# Shaping a nanobody against a DUF493 protein

A protein surface that mixes oily side chains, charges and backbone groups poses a problem of chemical matching. A binder gains by covering the oily parts, but pays for any polar group it buries without a partner. Here that surface belonged to a DUF493 domain-containing protein from Verrucomicrobiota.

Target: MRELNQDELDQLFPAECHFKVICKDREGMEKDLNQSLEDIGLTGIVFQPRGRSAKGTYITFDLSMVVESHERMRAMDEAIRAVEGVRMLL

Starting nanobody: EVQLVESGGGVVQPGGSLRLSCAASGFTLSDYPMYWYRQAAGIERELIAAITSDDFTDYVDSVKGRFTISRDNSENTMYLQMNSLRAEDTGLYYCARSRFGGIDTSPNEGLLSWGQGTLVTVSS

Computed backbone of the complex, before any changes:
Amino acid sequence: MRELNQDELDQLFPAECHFKVICKDREGMEKDLNQSLEDIGLTGIVFQPRGRSAKGTYITFDLSMVVESHERMRAMDEAIRAVEGVRMLL
Amino acid sequence: EVQLVESGGGVVQPGGSLRLSCAASGFTLSDYPMYWYRQAAGIERELIAAITSDDFTDYVDSVKGRFTISRDNSENTMYLQMNSLRAEDTGLYYCARSRFGGIDTSPNEGLLSWGQGTLVTVSS
């Protein structure tokens, strides 16, 4: 299977994307995640809490949405990962 | 050319173990998020395990504590250690790589590159 070039990757969008965020269970975590998307111009997008780890150290949030472009997906990935306490984005 | 080649599938009894391998060529495996999916007959593919470019891992609840995803960067190979296998674990197992280097993305199937799969059969 060959690598796709930038134009070919761009043609995959718009696409339904699913984001699973594993992060520290800290006060303000959900608010900060939602704010990270507002900071890049995505208003009205709300992460859904899904559960906590058995030890209570981590919490998981889900988001499903149509992403309009490859560039938008990269911006979302960068913004979410920059939030303090984010450990894993899937 | 990017290639993902799964191996290690076979027939085992319930309670048994298997280790699957995903040998990667044409790219550096540690630069990408990598995934294991499985597909039982008549069902859509199911994400079962993920490892990020930073070696963080996650699993679906049905395999937590039984399956372990790992990678060996010197061999450019990802593994899935499967212990305490059950009949419902039967299926075709695929490794997958994100099409996007340098970011960890959601495992939307259209955004992944796939191997050909290796068959795991758990039968008594």
């Amino acid at each position: 299977m060959r690598e796709l070039n930038q134009d070919e990757l761009d043609q995959l969008f718009p696409a339904e994307c699913h984001f699973k965020v594993i992060c520290k269970d800290r006060e303000g975590m959900e608010k900060d995640l939602n704010q990270s998307l507002e900071d890049i111009g995505l208003t009205g997008i709300v992460f859904q809490p899904r559960g906590r780890s058995a030890k209570g150290t981590y919490i998981t949030f889900d988001l499903s949405m149509v992403v309009e472009s490859h560039e938008r997906m990269r911006a979302m990935d960068e913004a979410i990962r920059a939030v303090e306490g984010v450990r894993m984005l899937l | 050319e990017v290639q993902l080649v799964e191996s290690g599938g076979g027939v085992v009894q319930p309670g048994g173990s298997l280790r699957l391998s995903c040998a990667a060529s044409g790219f550096t495996l540690s630069d990408y998020p990598m995934y294991w999916y499985r597909q039982a007959a008549g069902i859509e593919r199911e994400l079962i395990a993920a490892i990020t470019s930073d070696d963080f891992t996650d699993y679906v609840d049905s395999v937590k504590g039984r399956f372990t995803i790992s990678r060996d960067n010197s061999e450019n190979t990802m593994y899935l250690q499967m212990n305490s296998l059950r009949a419902e674990d039967t299926g075709l197992y695929y490794c997958a790589r994100s099409r996007f280097g340098g970011i960890d993305t959601s495992p939307n199937e259209g955004l992944l590159s796939w191997g050909q799969g290796t068959l795991v059969t758990v039968s008594s």

All structures and binding effects were computed rather than measured. Each variant was compared with the reference, the best design up to that point. Swaps always refer to the binder, and numbering is sequential along each chain rather than following an antibody scheme.

## F100G and T105P

These swaps removed a ring and added a proline in CDR3, the third binding loop. The start had no reliable pose, so the old contacts were unknown. With both swaps, predicted association seemed to deteriorate. The variant's placement was also uncertain, leaving no structural explanation.

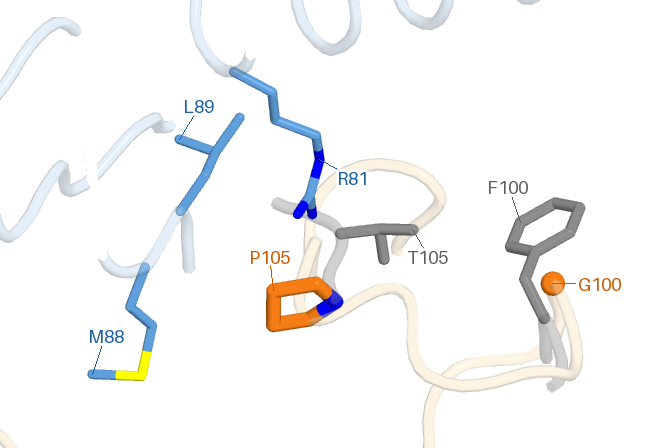
F100G and T105P near target R81, M88 and L89, with the old binder laid onto the new pose (old side chains gray, new orange, target blue). Each close-up shows one of several predicted models, with close polar atoms joined by dashes; a bond that most other predictions lack is treated as absent in the text.

## I103V

This swap trimmed one carbon from CDR3's I103, whose partners were unknown. The prediction was reduced binding. No dependable pose emerged to say why, and the start remained the reference.

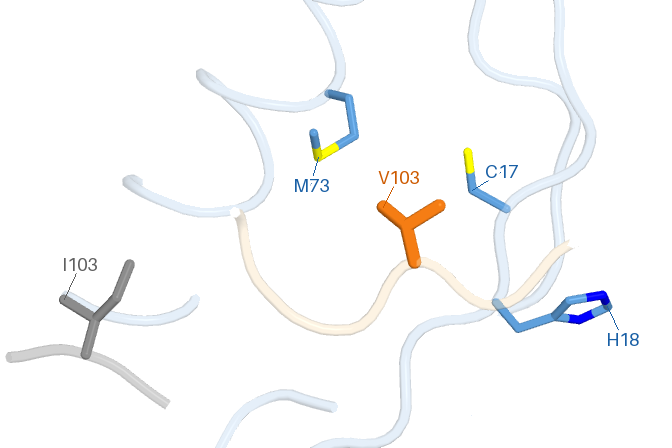
I103V near target C17, H18 and M73, with the old binder laid onto the new pose.

## D58Y, D104S and P107A

This variant replaced an aspartate in CDR2 and an aspartate and proline in CDR3, none with assignable contacts. Once these swaps were made, the binder was expected to bind better, and it became the reference.

A pose now emerged. Binder Y58 lay against target I22, M88 and L90, S104 grazed target F19 and L90, and A107 met target H18. Shedding charges near hydrophobic strands plausibly helped, although no swap was tested alone.

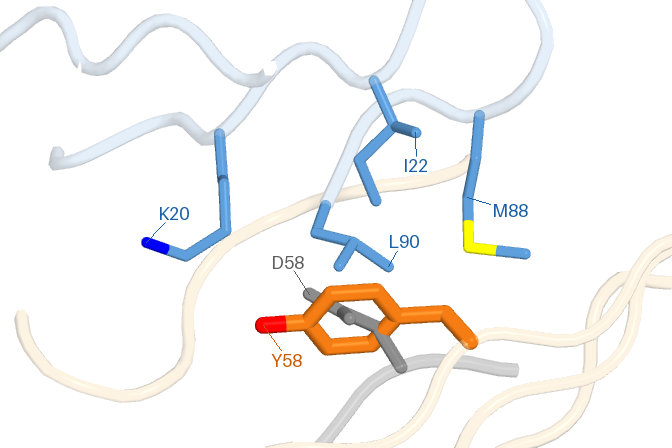
D58Y with target K20, I22, M88 and L90.

## T52N

In CDR2, T52 had rested on target M88. The computed verdict on T52N was a greatly improved binder, and the swap was kept.

Asparagine retained that contact and hydrogen-bonded to the backbone of target R87, probably because its amide reached farther than threonine's hydroxyl. Elsewhere, binder F100 gained target F13, and binder A107 formed a backbone-to-backbone hydrogen bond with target H18.

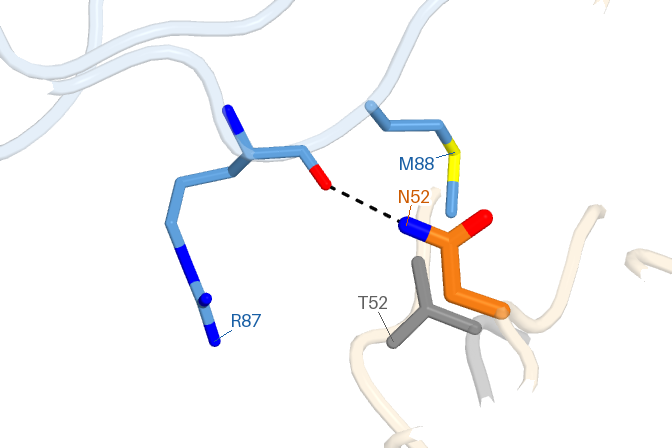
T52N with target R87 and M88.

## F56V

The ring of CDR2's F56 had spanned the target's I22, Y58, R87 and M88. In the model, F56V looked like a step backward.

Valine reached only target R87 and M88. Binder D54 also lost its salt bridge to target R87, and binder L47 and A50 lost packing. Thinner coverage of the strands probably hurt in this setting.

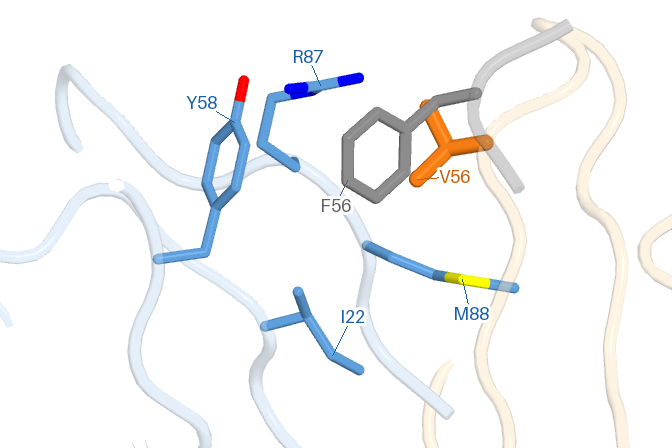
F56V with target I22, Y58, R87 and M88.

## N52V, F100I and L111Y

Binder N52 had bonded to target R87, F100 had contacted target L9, F13, H70, M73 and R74, and L111 had covered target L12 and F13. The triple variant was a weaker predicted hit than the reference.

Binder Y111 spread farther and hydrogen-bonded to target H70, but I100 touched only target L4 and L9, and valine could not make asparagine's bond. Those losses may have outweighed the gains.

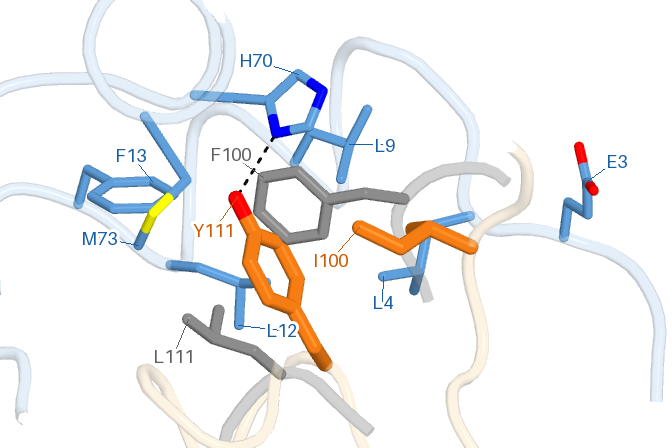
L111Y and F100I with target L4, L9, L12, F13, H70 and M73.

## F56V and G101P

The valine swap returned, again removing the ring from target I22 and Y58, alongside proline in place of CDR3's G101, which had skimmed target E3. With this pair, modelled association seemed to improve, and both were carried forward.

Binder P101 only brushed target R74. Binder S104 gained a hydrogen bond to the backbone of target L89, while N52 lost its bond to target R87. Since F56V alone had hurt the same reference, the benefit pointed to proline, perhaps through stiffening of the loop.

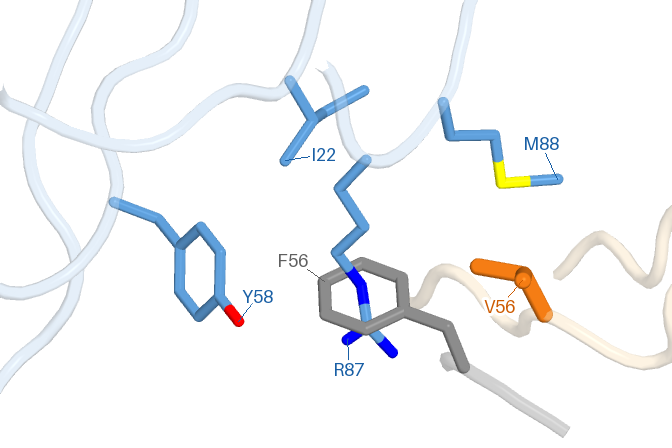
F56V in the paired variant, with target I22, Y58, R87 and M88.

## S104R

Binder S104 had hydrogen-bonded to the backbone of target L89. With arginine there, the nanobody was predicted to bind far worse.

That bond gave way to a backbone hydrogen bond with target D77, while binder Y58 lost target M88 and binder A107 lost packing against target H18. The long side chain probably could not fit where serine had.

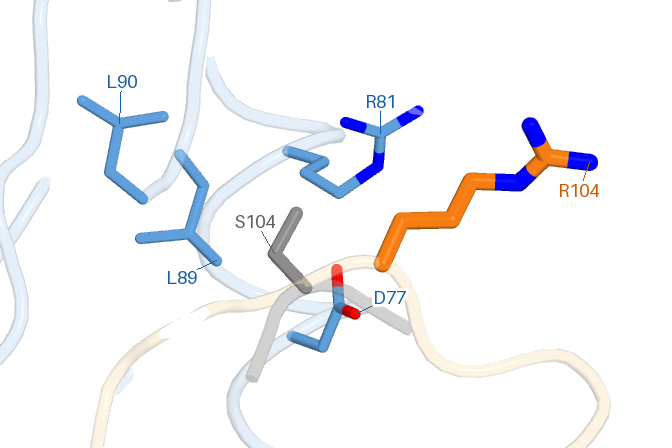
S104R with target D77, R81, L89 and L90.

## T57E, Y58V and A107Y

Binder T57 had made a backbone hydrogen bond with target R87, Y58 had covered target I22, M88 and L90, and A107 had nestled against target C17, H18 and F19. The predicted verdict was a severely impaired binder.

Binder E57 kept the bond and Y107 added target M73 and L90, but V58 lost target L90. Lost coverage or crowding could have been responsible; extra contacts did not guarantee a better fit.

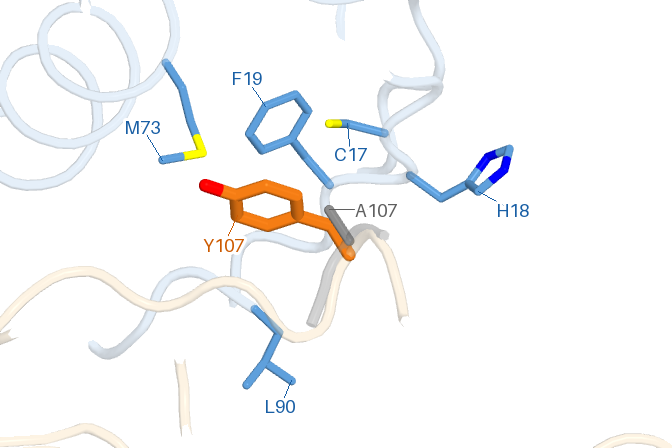
A107Y with target C17, H18, F19, M73 and L90.

## Y32T

In CDR1, Y32 had made only glancing contact with target E3. Computationally, Y32T looked like a large step backward.

Threonine found no stable partner, and binder E1 lost packing against target M1. These small changes did not explain the size of the drop; the ring may have supported the binder's own loops.

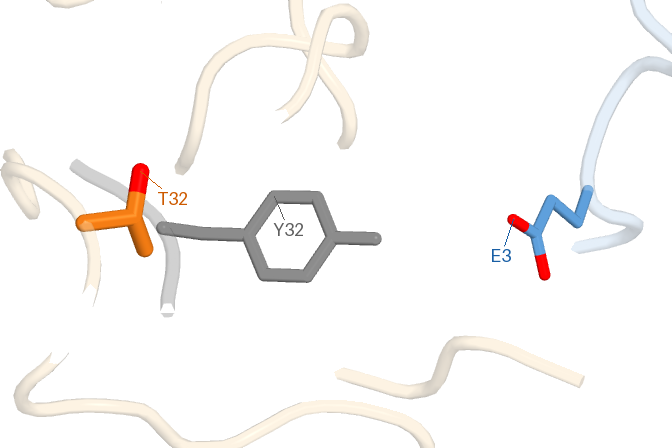
Y32T with target E3.

## N108R and G110K

In CDR3, N108 had bonded to the backbone of target E16, and G110 had grazed target L12. The variant with two added positive charges was a far weaker predicted hit than the reference.

Binder R108 added a salt bridge to target E16, and K110 bonded to the backbone of target L12. However, binder A107 lost its backbone pairing with target H18, and binder L111 left target F13, suggesting that the new bonds came at the cost of the loop's seating.

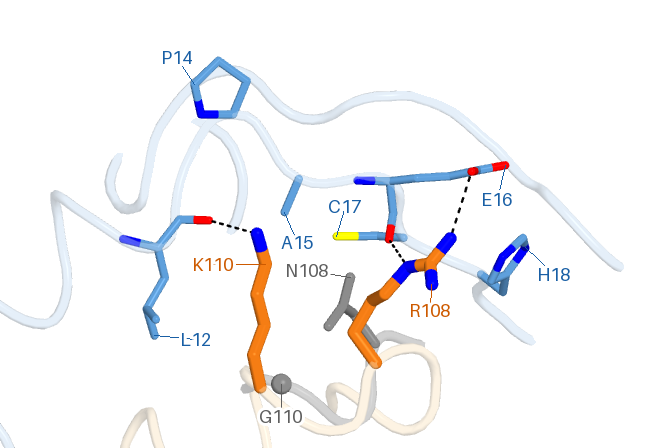
N108R and G110K with target L12, A15, E16 and H18.

## V56Q and T57Y

Binder V56 had leaned on target R87 and M88, beside binder T57's backbone bond to that arginine. With these swaps, predicted association seemed to deteriorate sharply.

Binder Q56 traded packing for a bond to the backbone of target R87, while Y57 merely brushed target M88. The pairing with target H18 also vanished, so the disturbance apparently spread to CDR3.

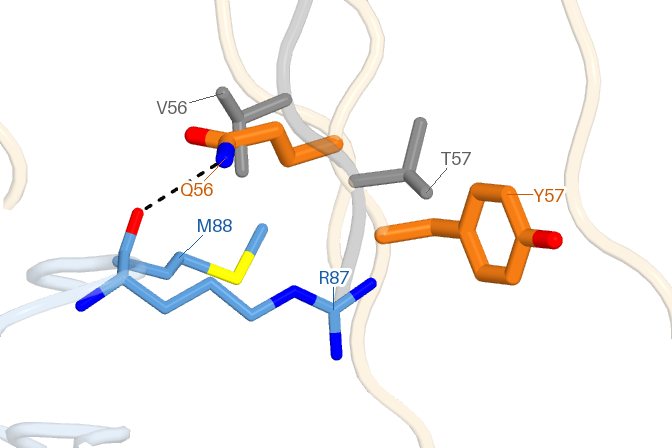
V56Q and T57Y with target R87 and M88.

## D54L, S104F and S106A

In this reference, binder D54 had no lasting partner, S104 bonded to target L89, and S106 skimmed target L90. The computed call on three more hydrophobic replacements was greatly reduced binding.

Binder L54 stayed unengaged, A106 met target L90, and F104 packed against target R81 and L89 without serine's hydrogen bond. As with S104R, bulk at that position was a plausible cause, though not isolated here.

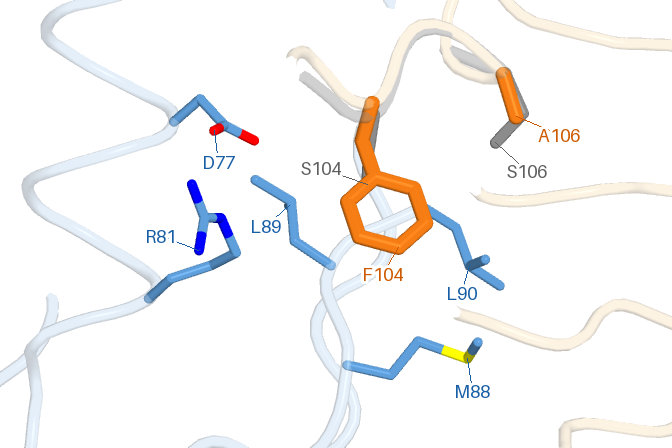
S104F and S106A with target R81, L89 and L90.

## V56Y and A107Y

Binder V56 had touched target R87 and M88, while A107 lay along target C17 to F19. Given tyrosine at both positions, the nanobody was expected to bind far worse.

Binder Y56 lost target M88, and Y107 sat against target H18 and K20 without the backbone pairing. Both variants containing A107Y fared poorly, suggesting limited room there, although each carried other swaps.

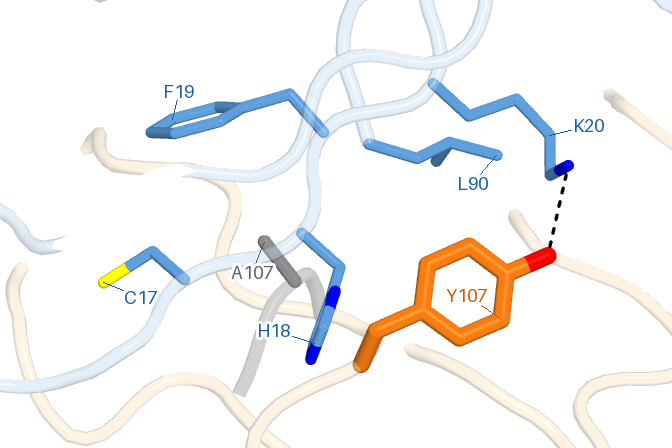
A107Y with target C17, H18, F19, K20 and L90.

## D54E, R99F and S106I

Binder D54 had been unengaged, R99 had rested on target L4, and S106 had lightly met target L90. The modelled verdict was a heavily impaired binder.

Binder E54 grazed target R81, F99 covered target M1, L4 and L12, and I106 reached target M73. Meanwhile binder A107 lost its packing against target C17 to F19, so the larger side chains may have displaced CDR3.

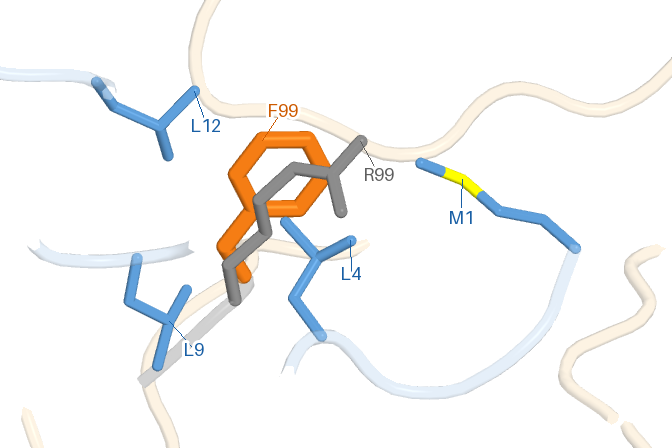
R99F with target M1, L4, L9 and L12.

## V56F and F100G

This variant restored the ring at binder V56, beside target R87 and M88, and removed that of F100, which had touched target L9, F13 and H70. In the prediction, it looked like a step backward.

Binder F56 regained target I22 and Y58, but G100 scarcely reached target L9. Binder I103 left target R74 and D77, and binder S104 lost its bond. Better CDR2 packing apparently could not offset a loosened CDR3.

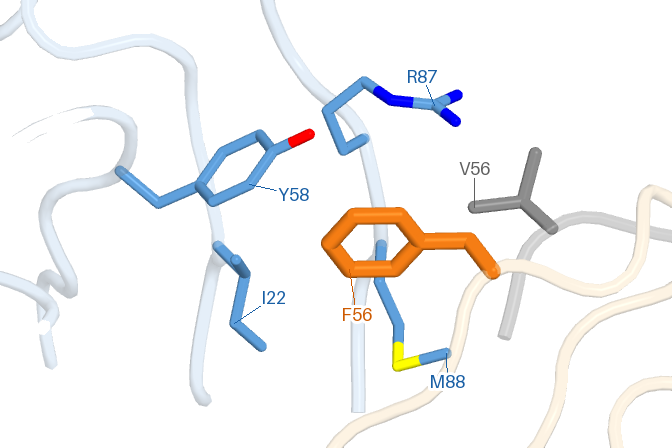
V56F with target I22, Y58, R87 and M88.

## The design with T52N, F56V, D58Y, G101P, D104S and P107A

The best design was the reference established by F56V and G101P. It had a confidently modelled interface and was predicted to bind far better than the start.

Final sequence: EVQLVESGGGVVQPGGSLRLSCAASGFTLSDYPMYWYRQAAGIERELIAAINSDDVTYYVDSVKGRFTISRDNSENTMYLQMNSLRAEDTGLYYCARSRFPGISTSANEGLLSWGQGTLVTVSS

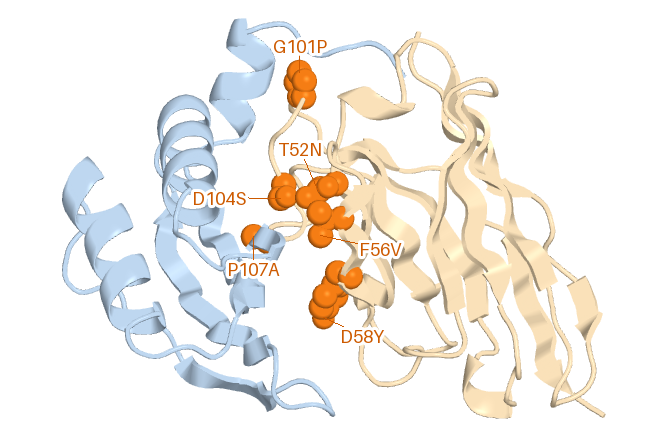
The final complex, with the target pale blue, the binder pale orange and side chains that differ from the start as orange spheres.

## What this target wanted

The predictions favored hydrophobic coverage combined with hydrogen bonds to the target's backbone. In CDR2, that meant aromatic Y58 over target I22, M88 and L90, a nonpolar residue at position 56, and asparagine at 52. T52N was the clearest single gain, although its hydrogen bond did not persist in the final model.

In CDR3, they favored hydrophobic F100, I103 and L111 against the target's helices, with proline at 101. Along the strands, compact residues fared best: binder S104, A107 and N108 bonded to the backbones of target L89, H18 and E16, respectively. The target's N-terminus was also held, its M1 by binder E1, V2 and S113, and its E3 by a salt bridge to binder R97.

The predictions argued against shrinking binder Y32, enlarging S104 and, less directly, replacing F100 or enlarging A107. New contacts did not pay when they came with a loss of CDR3's fit along target C17 to F19.